Q: The surface this nanobody covers is mainly a helix and nearby loops of phosphopantetheine adenylyltransferase from the TACK group of archaea.

Target: MATVILGGTFEELHGGHVKLLIEAINLGDRILIGLTSDSFARSTKRRDIIKYEKRKENLVNLLKSIRKASGKHIEIFKIDDPYGPAIELEDIDIIVVSTETYPRAKEINEIRVLKGLKPLAIYVINLVETKEGEKISSTHVRVEKYDSWGRRLS

Starting nanobody: QVQLVESGGGLVQAGGSLRLSCAASGFTSSIVGYGWYRQAPGKEREFVAAIRRSGGSTYYADSVKGRFTISRDNAKNTVYLQMNSLKPEDTAVYYCAVLASSRSNPYGYDIYWGQGTQVTVSS

Predicted structure:
């Protein structure tokens, strides 16, 4: 029984988002999804962006279409920063990221350990895009696990 | 040989200030960040503040946010904790912590603890 966290803007949903969500759902019983606020998403994208409420509506509809999501506890949080609840909540086990966002997961684990929280297992998905802009390569799935200690008295 | 040397503790009146220092030496792997923790009598050690070596991002426990400021000097491998508006509940032994990359596991960390310095806040 694991708690999985992932995040993103989820502006224009495509097959890469579907794969990311399905992998997260397969990995745990409680799924926490950080959905970027309009102001934060605009600052990182540097362009107009679909409003949060519409992006959330689209994400919820997508989740309803995923049969394996039935019976899972799924929560969507608005986030205003790249770390969200990932650096605050003790009871998270796994973070799901793409190869592009993997460095963020490492930063989260540094912060977590510095704060006395256990590091997260990092599940990395390579979102290989075609000319049509979507594809998932399952051959690039990588799981990084860390022990909850690293303390040594010298 | 790894050494952490804490200083700056003592007795202070409520509302007063103290500045803790911790100088780190003897590391053979990369320091990733610094932290301060505290332990009051009969309680578990609790997180107080942290700062990343790279970029200098800071993080605080809610109980000290706005009153305490963590900083570091990367050239001296030294971390500081400026404690203002001190309260009797801040009374504890304060420990510096150093997070370093594990030499044997590129995805792991080692955490090193100082011996602690006493902070006592009188009412």
């Amino acid at each position: 029984m694991a708690t999985v966290i992932l995040g993103g803007t989820f502006e224009e949903l495509h097959g890469g988002h579907v794969k990311l969500l399905i992998e997260a759902i397969n990995l745990g019983d409680r799924i926490l999804i950080g959905l970027t606020s309009d102001s934060f998403a605009r600052s990182t994208k540097r362009r107009d962006i679909i409003k949060y409420e519409k992006r959330k509506e689209n994400l919820v509809n997508l989740l309803k279409s995923i049969r394996k999501a039935s019976g899972k506890h799924i929560e969507i949080f608005k986030i205003d920063d790249p770390y969200g609840p990932a650096i605050e909540l003790e009871d998270i086990d796994i973070i799901v990221v793409s190869t592009e966002t993997y460095p963020r997961a490492k930063e989260i684990n540094e912060i977590r350990v510095l704060k006395g929280l256990k590091p997260l297992a990092i599940y990395v998905i390579n979102l290989v895009e075609t000319k049509e802009g979507e594809k998932i390569s399952s051959t690039h799935v990588r799981v990084e696990k860390y022990d909850s200690w690293g303390r040594r008295l010298s | 040989q790894v050494q952490l040397v804490e200083s700056g503790g003592g007795l202070v009146q409520a509302g007063g200030s103290l500045r803790l220092s911790c100088a780190a030496s003897g590391f053979t792997s990369s320091i990733v960040g610094y932290g301060w923790y505290r332990q009051a009598p009969g309680k578990e050690r609790e997180f107080v503040a942290a700062i990343r070596r790279s970029g200098g991002s800071t993080y605080y426990a809610d109980s000290v946010k706005g009153r305490f400021t963590i900083s570091r000097d990367n050239a001296k491998n030294t971390v500081y904790l400026q404690m203002n508006s001190l309260k009797p509940e801040d009374t504890a032994v304060y420990y510096c912590a150093v997070l370093a990359s594990s030499r044997s596991n590129p995805y792991g960390y080692d955490i090193y603890w100082g011996q602690g310095t006493q902070v006592t806040v009188s009412s």

How does the binder sit?

A: Numbering each chain sequentially, binder F47, A50 and L99 gather around target L114, while binder R52 forms a salt bridge with target E110. All structures and binding outcomes here are computed, not measured.

Q: Trial 1 makes L99Y/Y109N in CDR3. What happens?

A: Predicted binding is weaker than for the start, which remains the incumbent. L99 lay against target V113 and L114, and Y109 against target E110. The variant has no reliable placement, so its contacts cannot say which mutation matters.

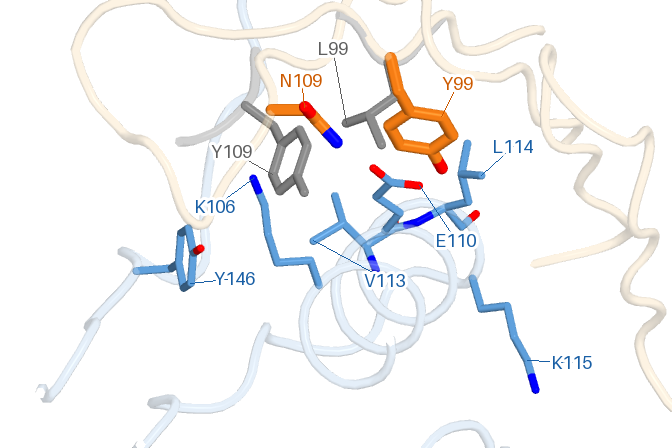
L99Y/Y109N on the earlier pose near target E110, V113 and L114, with old side chains gray, new ones orange and target residues blue. Here and below, any dashes link polar atoms that lie close in one sampled model; some don't hold up in repeat predictions, and the text doesn't count them.

Q: Trial 2 combines V32K in CDR1 with Y109F.

A: Predicted binding is stronger, and both mutations carry forward. Both positions still touch target E110, and F109 adds target N109, though binder Y59 loses target I87. Lysine may suit the acidic neighbour, but no salt bridge appears and neither mutation is isolated.

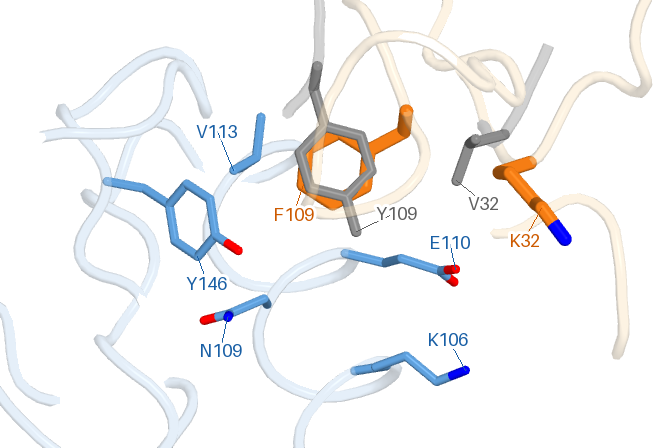
V32K/Y109F beside target N109 and E110.

Q: What about trial 3, G33R in CDR1 with R52Y in CDR2?

A: Modelled binding is far weaker, with no dependable pose. G33 grazed target L114, while R52 bonded to target Y83 and E110 and lay against target I111. Tyrosine cannot keep the salt bridge, and arginine may not fit in glycine's place.

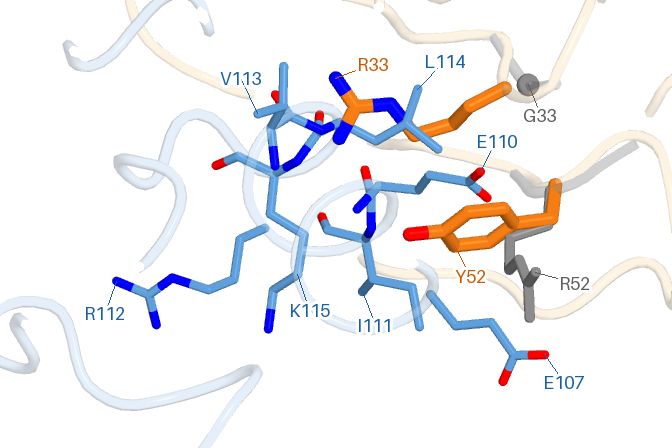
G33R/R52Y on the earlier pose near target E110, I111 and L114.

Q: Trial 4 is R52G/F109R.

A: This gives much weaker predicted binding and an uncertain placement. Glycine gives up the salt bridge to target E110, and arginine replaces the ring lying on that same residue. Either loss could matter.

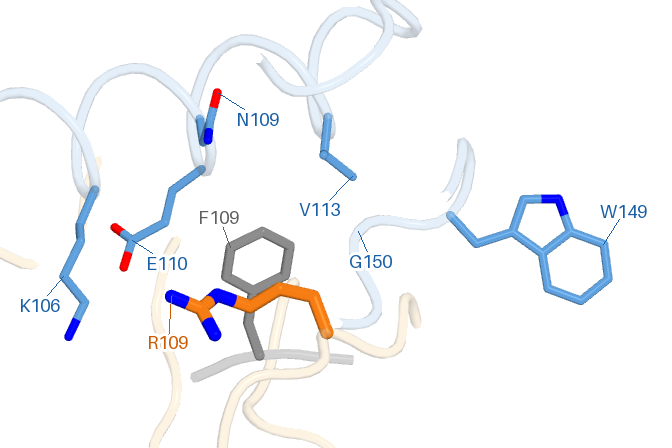
F109R near target K106, N109 and E110.

Q: And trial 5, L99F/I111V in CDR3?

A: Predicted binding is far weaker, and no trustworthy pose emerges. L99 nestled against target E110, V113 and L114, and binder I111 against target W149. Both replacements stay hydrophobic, suggesting that shape matters at one or both sites.

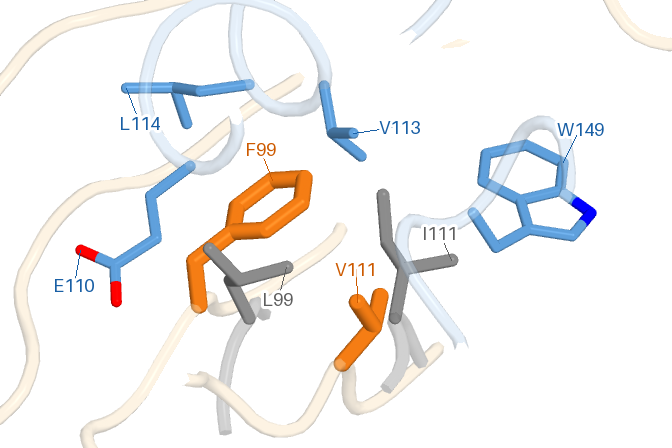
L99F/I111V near target V113, L114 and W149.

Q: Trial 6 pairs G33F with Y59L in CDR2.

A: The prediction is for much weaker binding, without a settled pose. Y59 rested on target I111 and K115. Leucine may cover them less well, or phenylalanine may crowd target L114.

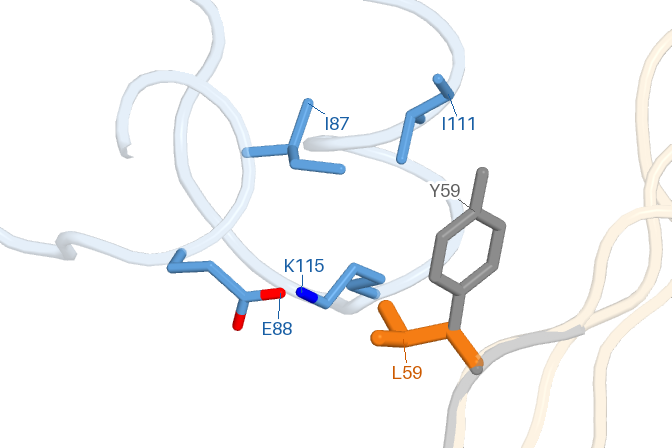
Y59L on the earlier pose near target I111 and K115.

Q: How does trial 7, Y107D/F109Y in CDR3, fare?

A: Predicted binding is essentially unchanged, so the incumbent stays. Y107 only brushed target Y146, whereas D107 forms a salt bridge with target R152 and a backbone hydrogen bond to target K106. Y109 keeps target E110 and bonds backbone to backbone with target G150. These new bonds bring no net gain.

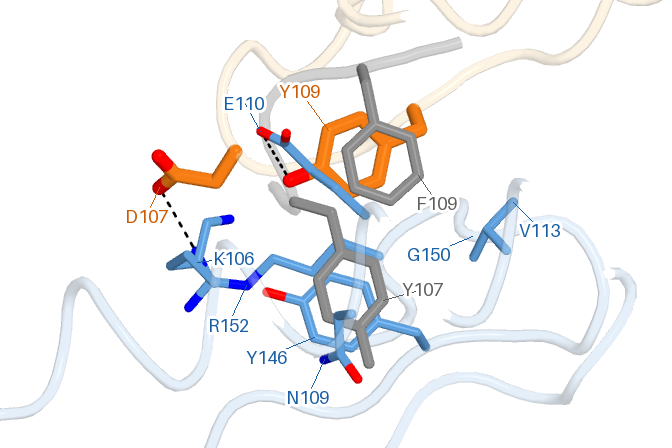
Y107D/F109Y near target K106, E110, G150 and R152.

Q: Trial 8 uses G33F/Y59N.

A: Binding is predicted to be far weaker. The binder adopts another pose, with F33 on target L114 and K115. N59 leaves target I111 and K115 and merely skims target V113 and W149, so the ring's new contacts come at the expense of the old arrangement.

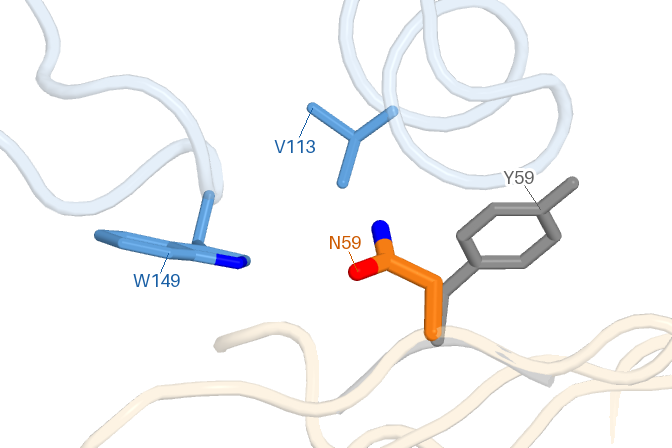
Y59N near target V113 and W149, with the old binder laid onto the new pose.

Q: Trial 9 changes CDR3 with N105Y/Y107R/F109Y.

A: Modelled binding is stronger, making this the incumbent. R107 forms a salt bridge with target E144 and backbone hydrogen bonds to target K106 and Y146, despite the nearby positive target R142 and R152. Y109 hydrogen-bonds to target E110 and G150, and binder Y59 regains target I87. Position 105, previously without steady contact, just reaches target R152. F109Y also featured in the neutral trial 7, so arginine is a plausible contributor, though not an isolated one.

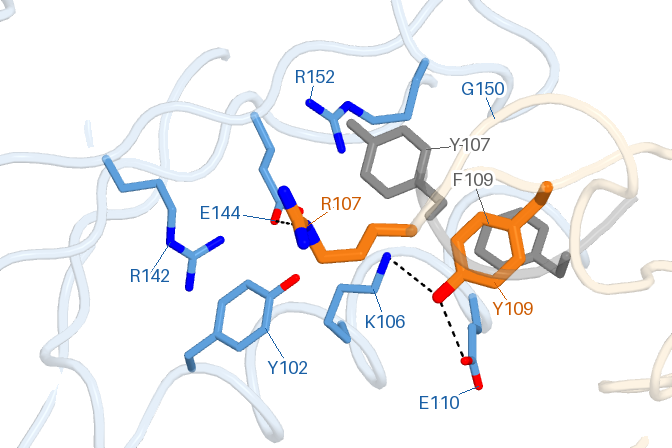
Y107R/F109Y near target K106, E110, E144 and G150.

Q: Trial 10 puts G33I/G35F in CDR1 alongside L99I.

A: Predicted binding is far weaker, and the binder cannot be placed reliably. Both glycines lay at the edge of target L114, which L99 also touched. Added bulk may crowd that leucine, and isoleucine's different branching may fit poorly at 99.

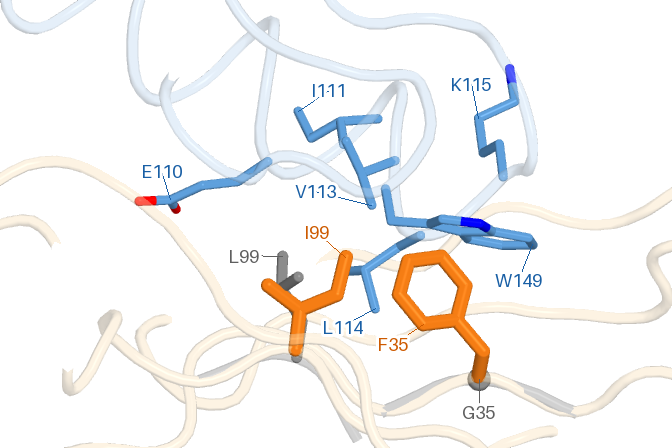
G35F/L99I on the earlier pose near target V113 and L114.

Q: What of trial 11, Y34L in CDR1 with L99W?

A: Much weaker binding is predicted, with no credible pose. Y34 had little contact with target L114, but may support its own loop. Tryptophan probably fits target V113 and L114 less well than leucine does.

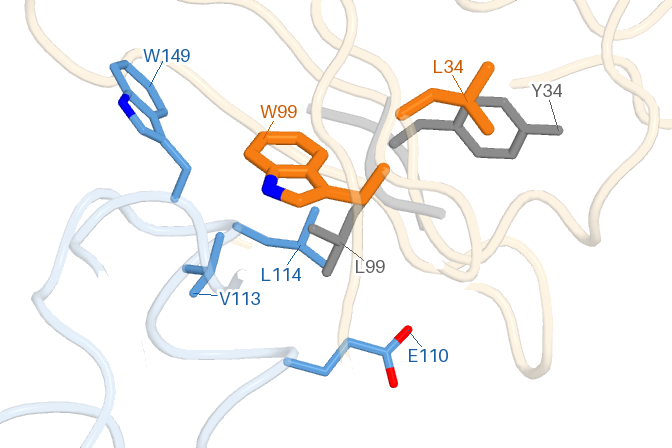
Y34L/L99W near target V113 and L114.

Q: Trial 12 is R107D/G108D in CDR3.

A: Here predicted binding is far weaker. D107 keeps the backbone bond to target K106 but loses target E144 and Y146, and binder Y109 loses its bond to target G150. Where glycine made only light contact, D108 pairs with target K106 but sits near the like-charged target E144, which may offset that gain.

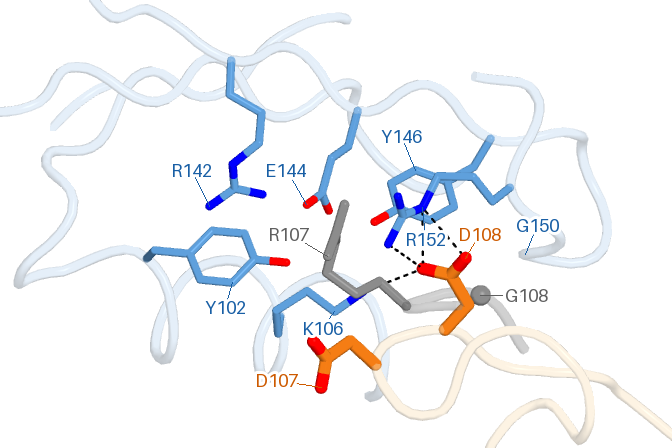
R107D/G108D near target K106, E144 and Y146.

Q: And trial 13, I51W in CDR2 with Y109E?

A: Computed binding is much weaker. The pose shifts, and although position 51 still only grazes target L114, binder F47 loses it. E109 gives up the tyrosine's packing and hydrogen bonds, and binder K32 and L99 leave target E110. An acid may be unwelcome beside that glutamate.

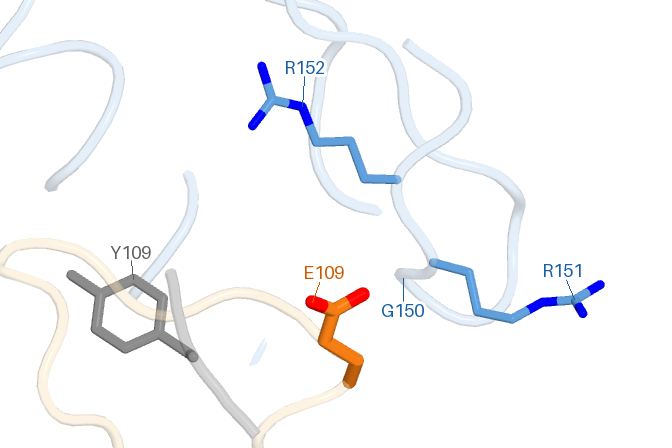
Y109E near target G150 and R151, with the old binder laid onto the new pose.

Q: Trial 14 tries G108D/Y109W.

A: It gives weaker predicted binding. D108 bonds to target K106 and Y146 but again neighbours target E144. W109 lies on target N109, E110 and V113 without tyrosine's hydrogen bonds. The loop gains contacts with target R151 and R152, but binder I111 and W113 lose target W149, and binder F47 loses target L114. Those hydrophobic losses may outweigh the gains.

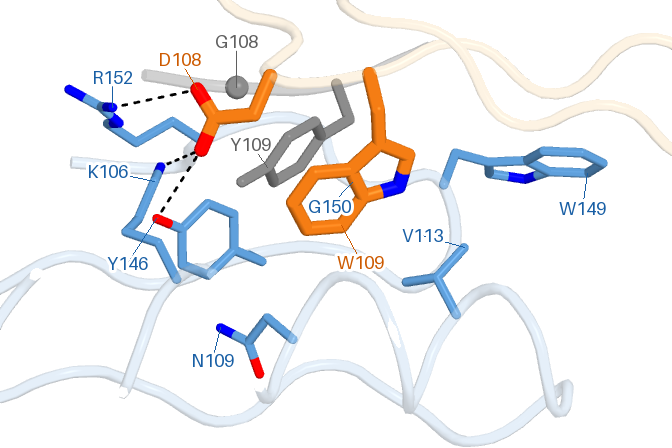
G108D/Y109W near target K106, N109, V113 and Y146.

Q: Trial 15 makes P106Q/R107W in CDR3.

A: Predicted binding is weaker than the incumbent's. P106 had a backbone hydrogen bond to target R152, while Q106 holds no steady contact. W107 rests on target R152 but forfeits the salt bridge to target E144 and the backbone bonds. Losing proline may also loosen the loop.

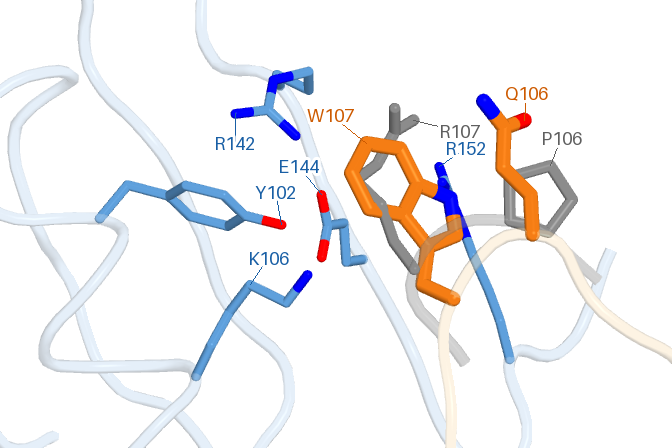
P106Q/R107W near target E144 and R152.

Q: How about trial 16, Y105A/D110E in CDR3?

A: Stronger binding is predicted, and both mutations join the incumbent. A105 settles against target R152, which tyrosine only skimmed, and binder E110 similarly closes on target R151. The smaller residue may let the loop approach, and the longer acid may reach the arginine better, although no salt bridge is seen.

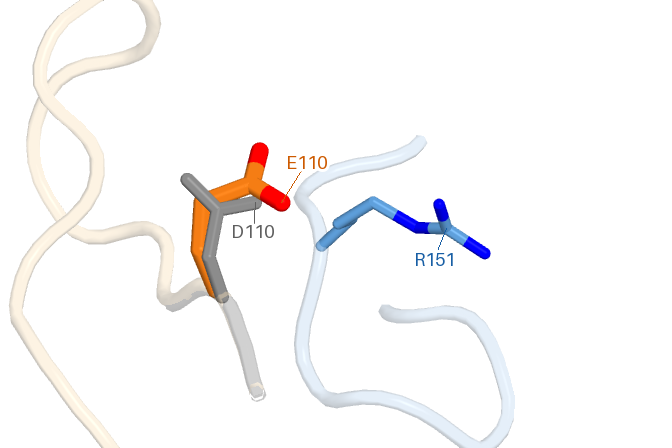
D110E beside target R151.

Q: Trial 17 combines Y59D with P106E.

A: Modelled binding is weaker. D59 forms a salt bridge with target K115 but abandons target I87 and I111 and approaches the negative target E88. E106 loses proline's bond to target R152. Binder S57 gains target Y83, but binder R107 loses target E144 and binder Y37 loses its bond to target V113.

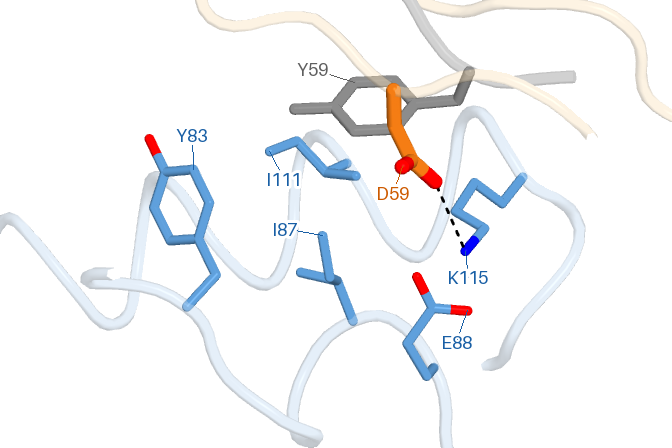
Y59D near target I87, E88, I111 and K115.

Q: Trial 18 is Y34R/Y59W.

A: Predicted binding is far weaker. In a different pose, R34 still only brushes target L114, while W59 trades target I87 and I111 for target G116 and W149, keeping K115. An aromatic ring at 59 is not enough to hold the arrangement in this pair.

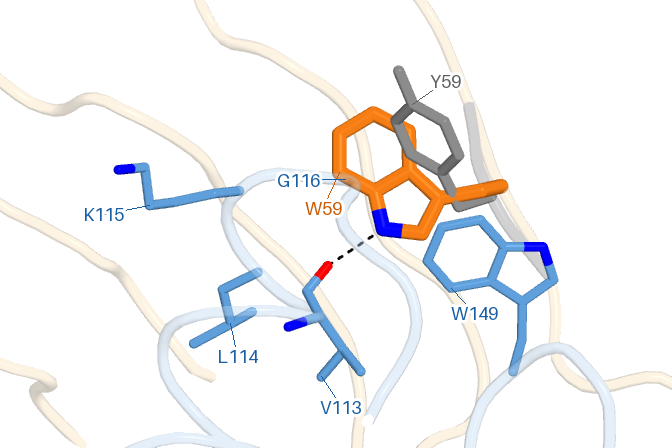
Y59W near target K115, G116 and W149, with the old binder laid onto the new pose.

Q: Which design is best overall?

A: The trial 16 design, carrying V32K/N105A/Y107R/D110E, with tyrosine restored at 109. Its predicted binding is far stronger than the start's, and its interface is confidently modelled.

Final nanobody: QVQLVESGGGLVQAGGSLRLSCAASGFTSSIKGYGWYRQAPGKEREFVAAIRRSGGSTYYADSVKGRFTISRDNAKNTVYLQMNSLKPEDTAVYYCAVLASSRSAPRGYEIYWGQGTQVTVSS

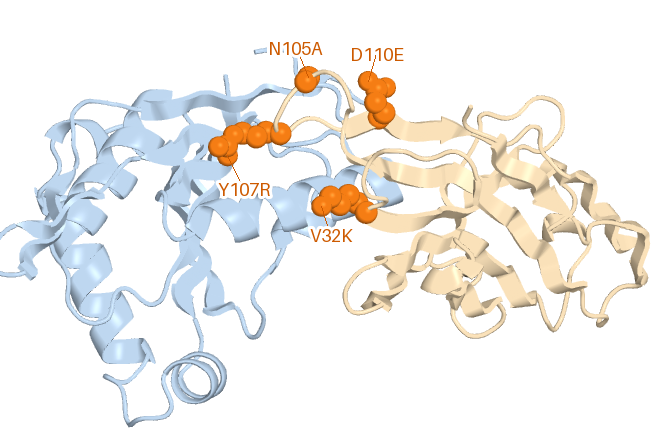
The final complex, with the target pale blue, the binder pale orange and side chains that differ from the start as orange spheres.

Q: What does this target want from a binder?

A: The predictions favor a close hydrophobic fit around target V113 and L114, supplied by binder F47, A50 and L99, with binder Y37 bonding to the adjacent backbone. They favor tyrosine at binder 59 across target I87, I111 and K115, and binder K32, R52 and Y109 around target E110.

Along CDR3, they favor alanine at 105 and proline at 106 against target R152, arginine at 107 for target E144, glutamate at 110 beside target R151, and binder I111 with framework W113 on target W149.

They disfavor enlarging binder G33 or G35, replacing binder Y34, R52, Y59, L99 or P106, and putting aspartate at binder 108 or a nonaromatic residue at 109. Mutations always came in combination, so these preferences are inferences, but a new salt bridge repeatedly fails to improve predicted binding when established packing is lost.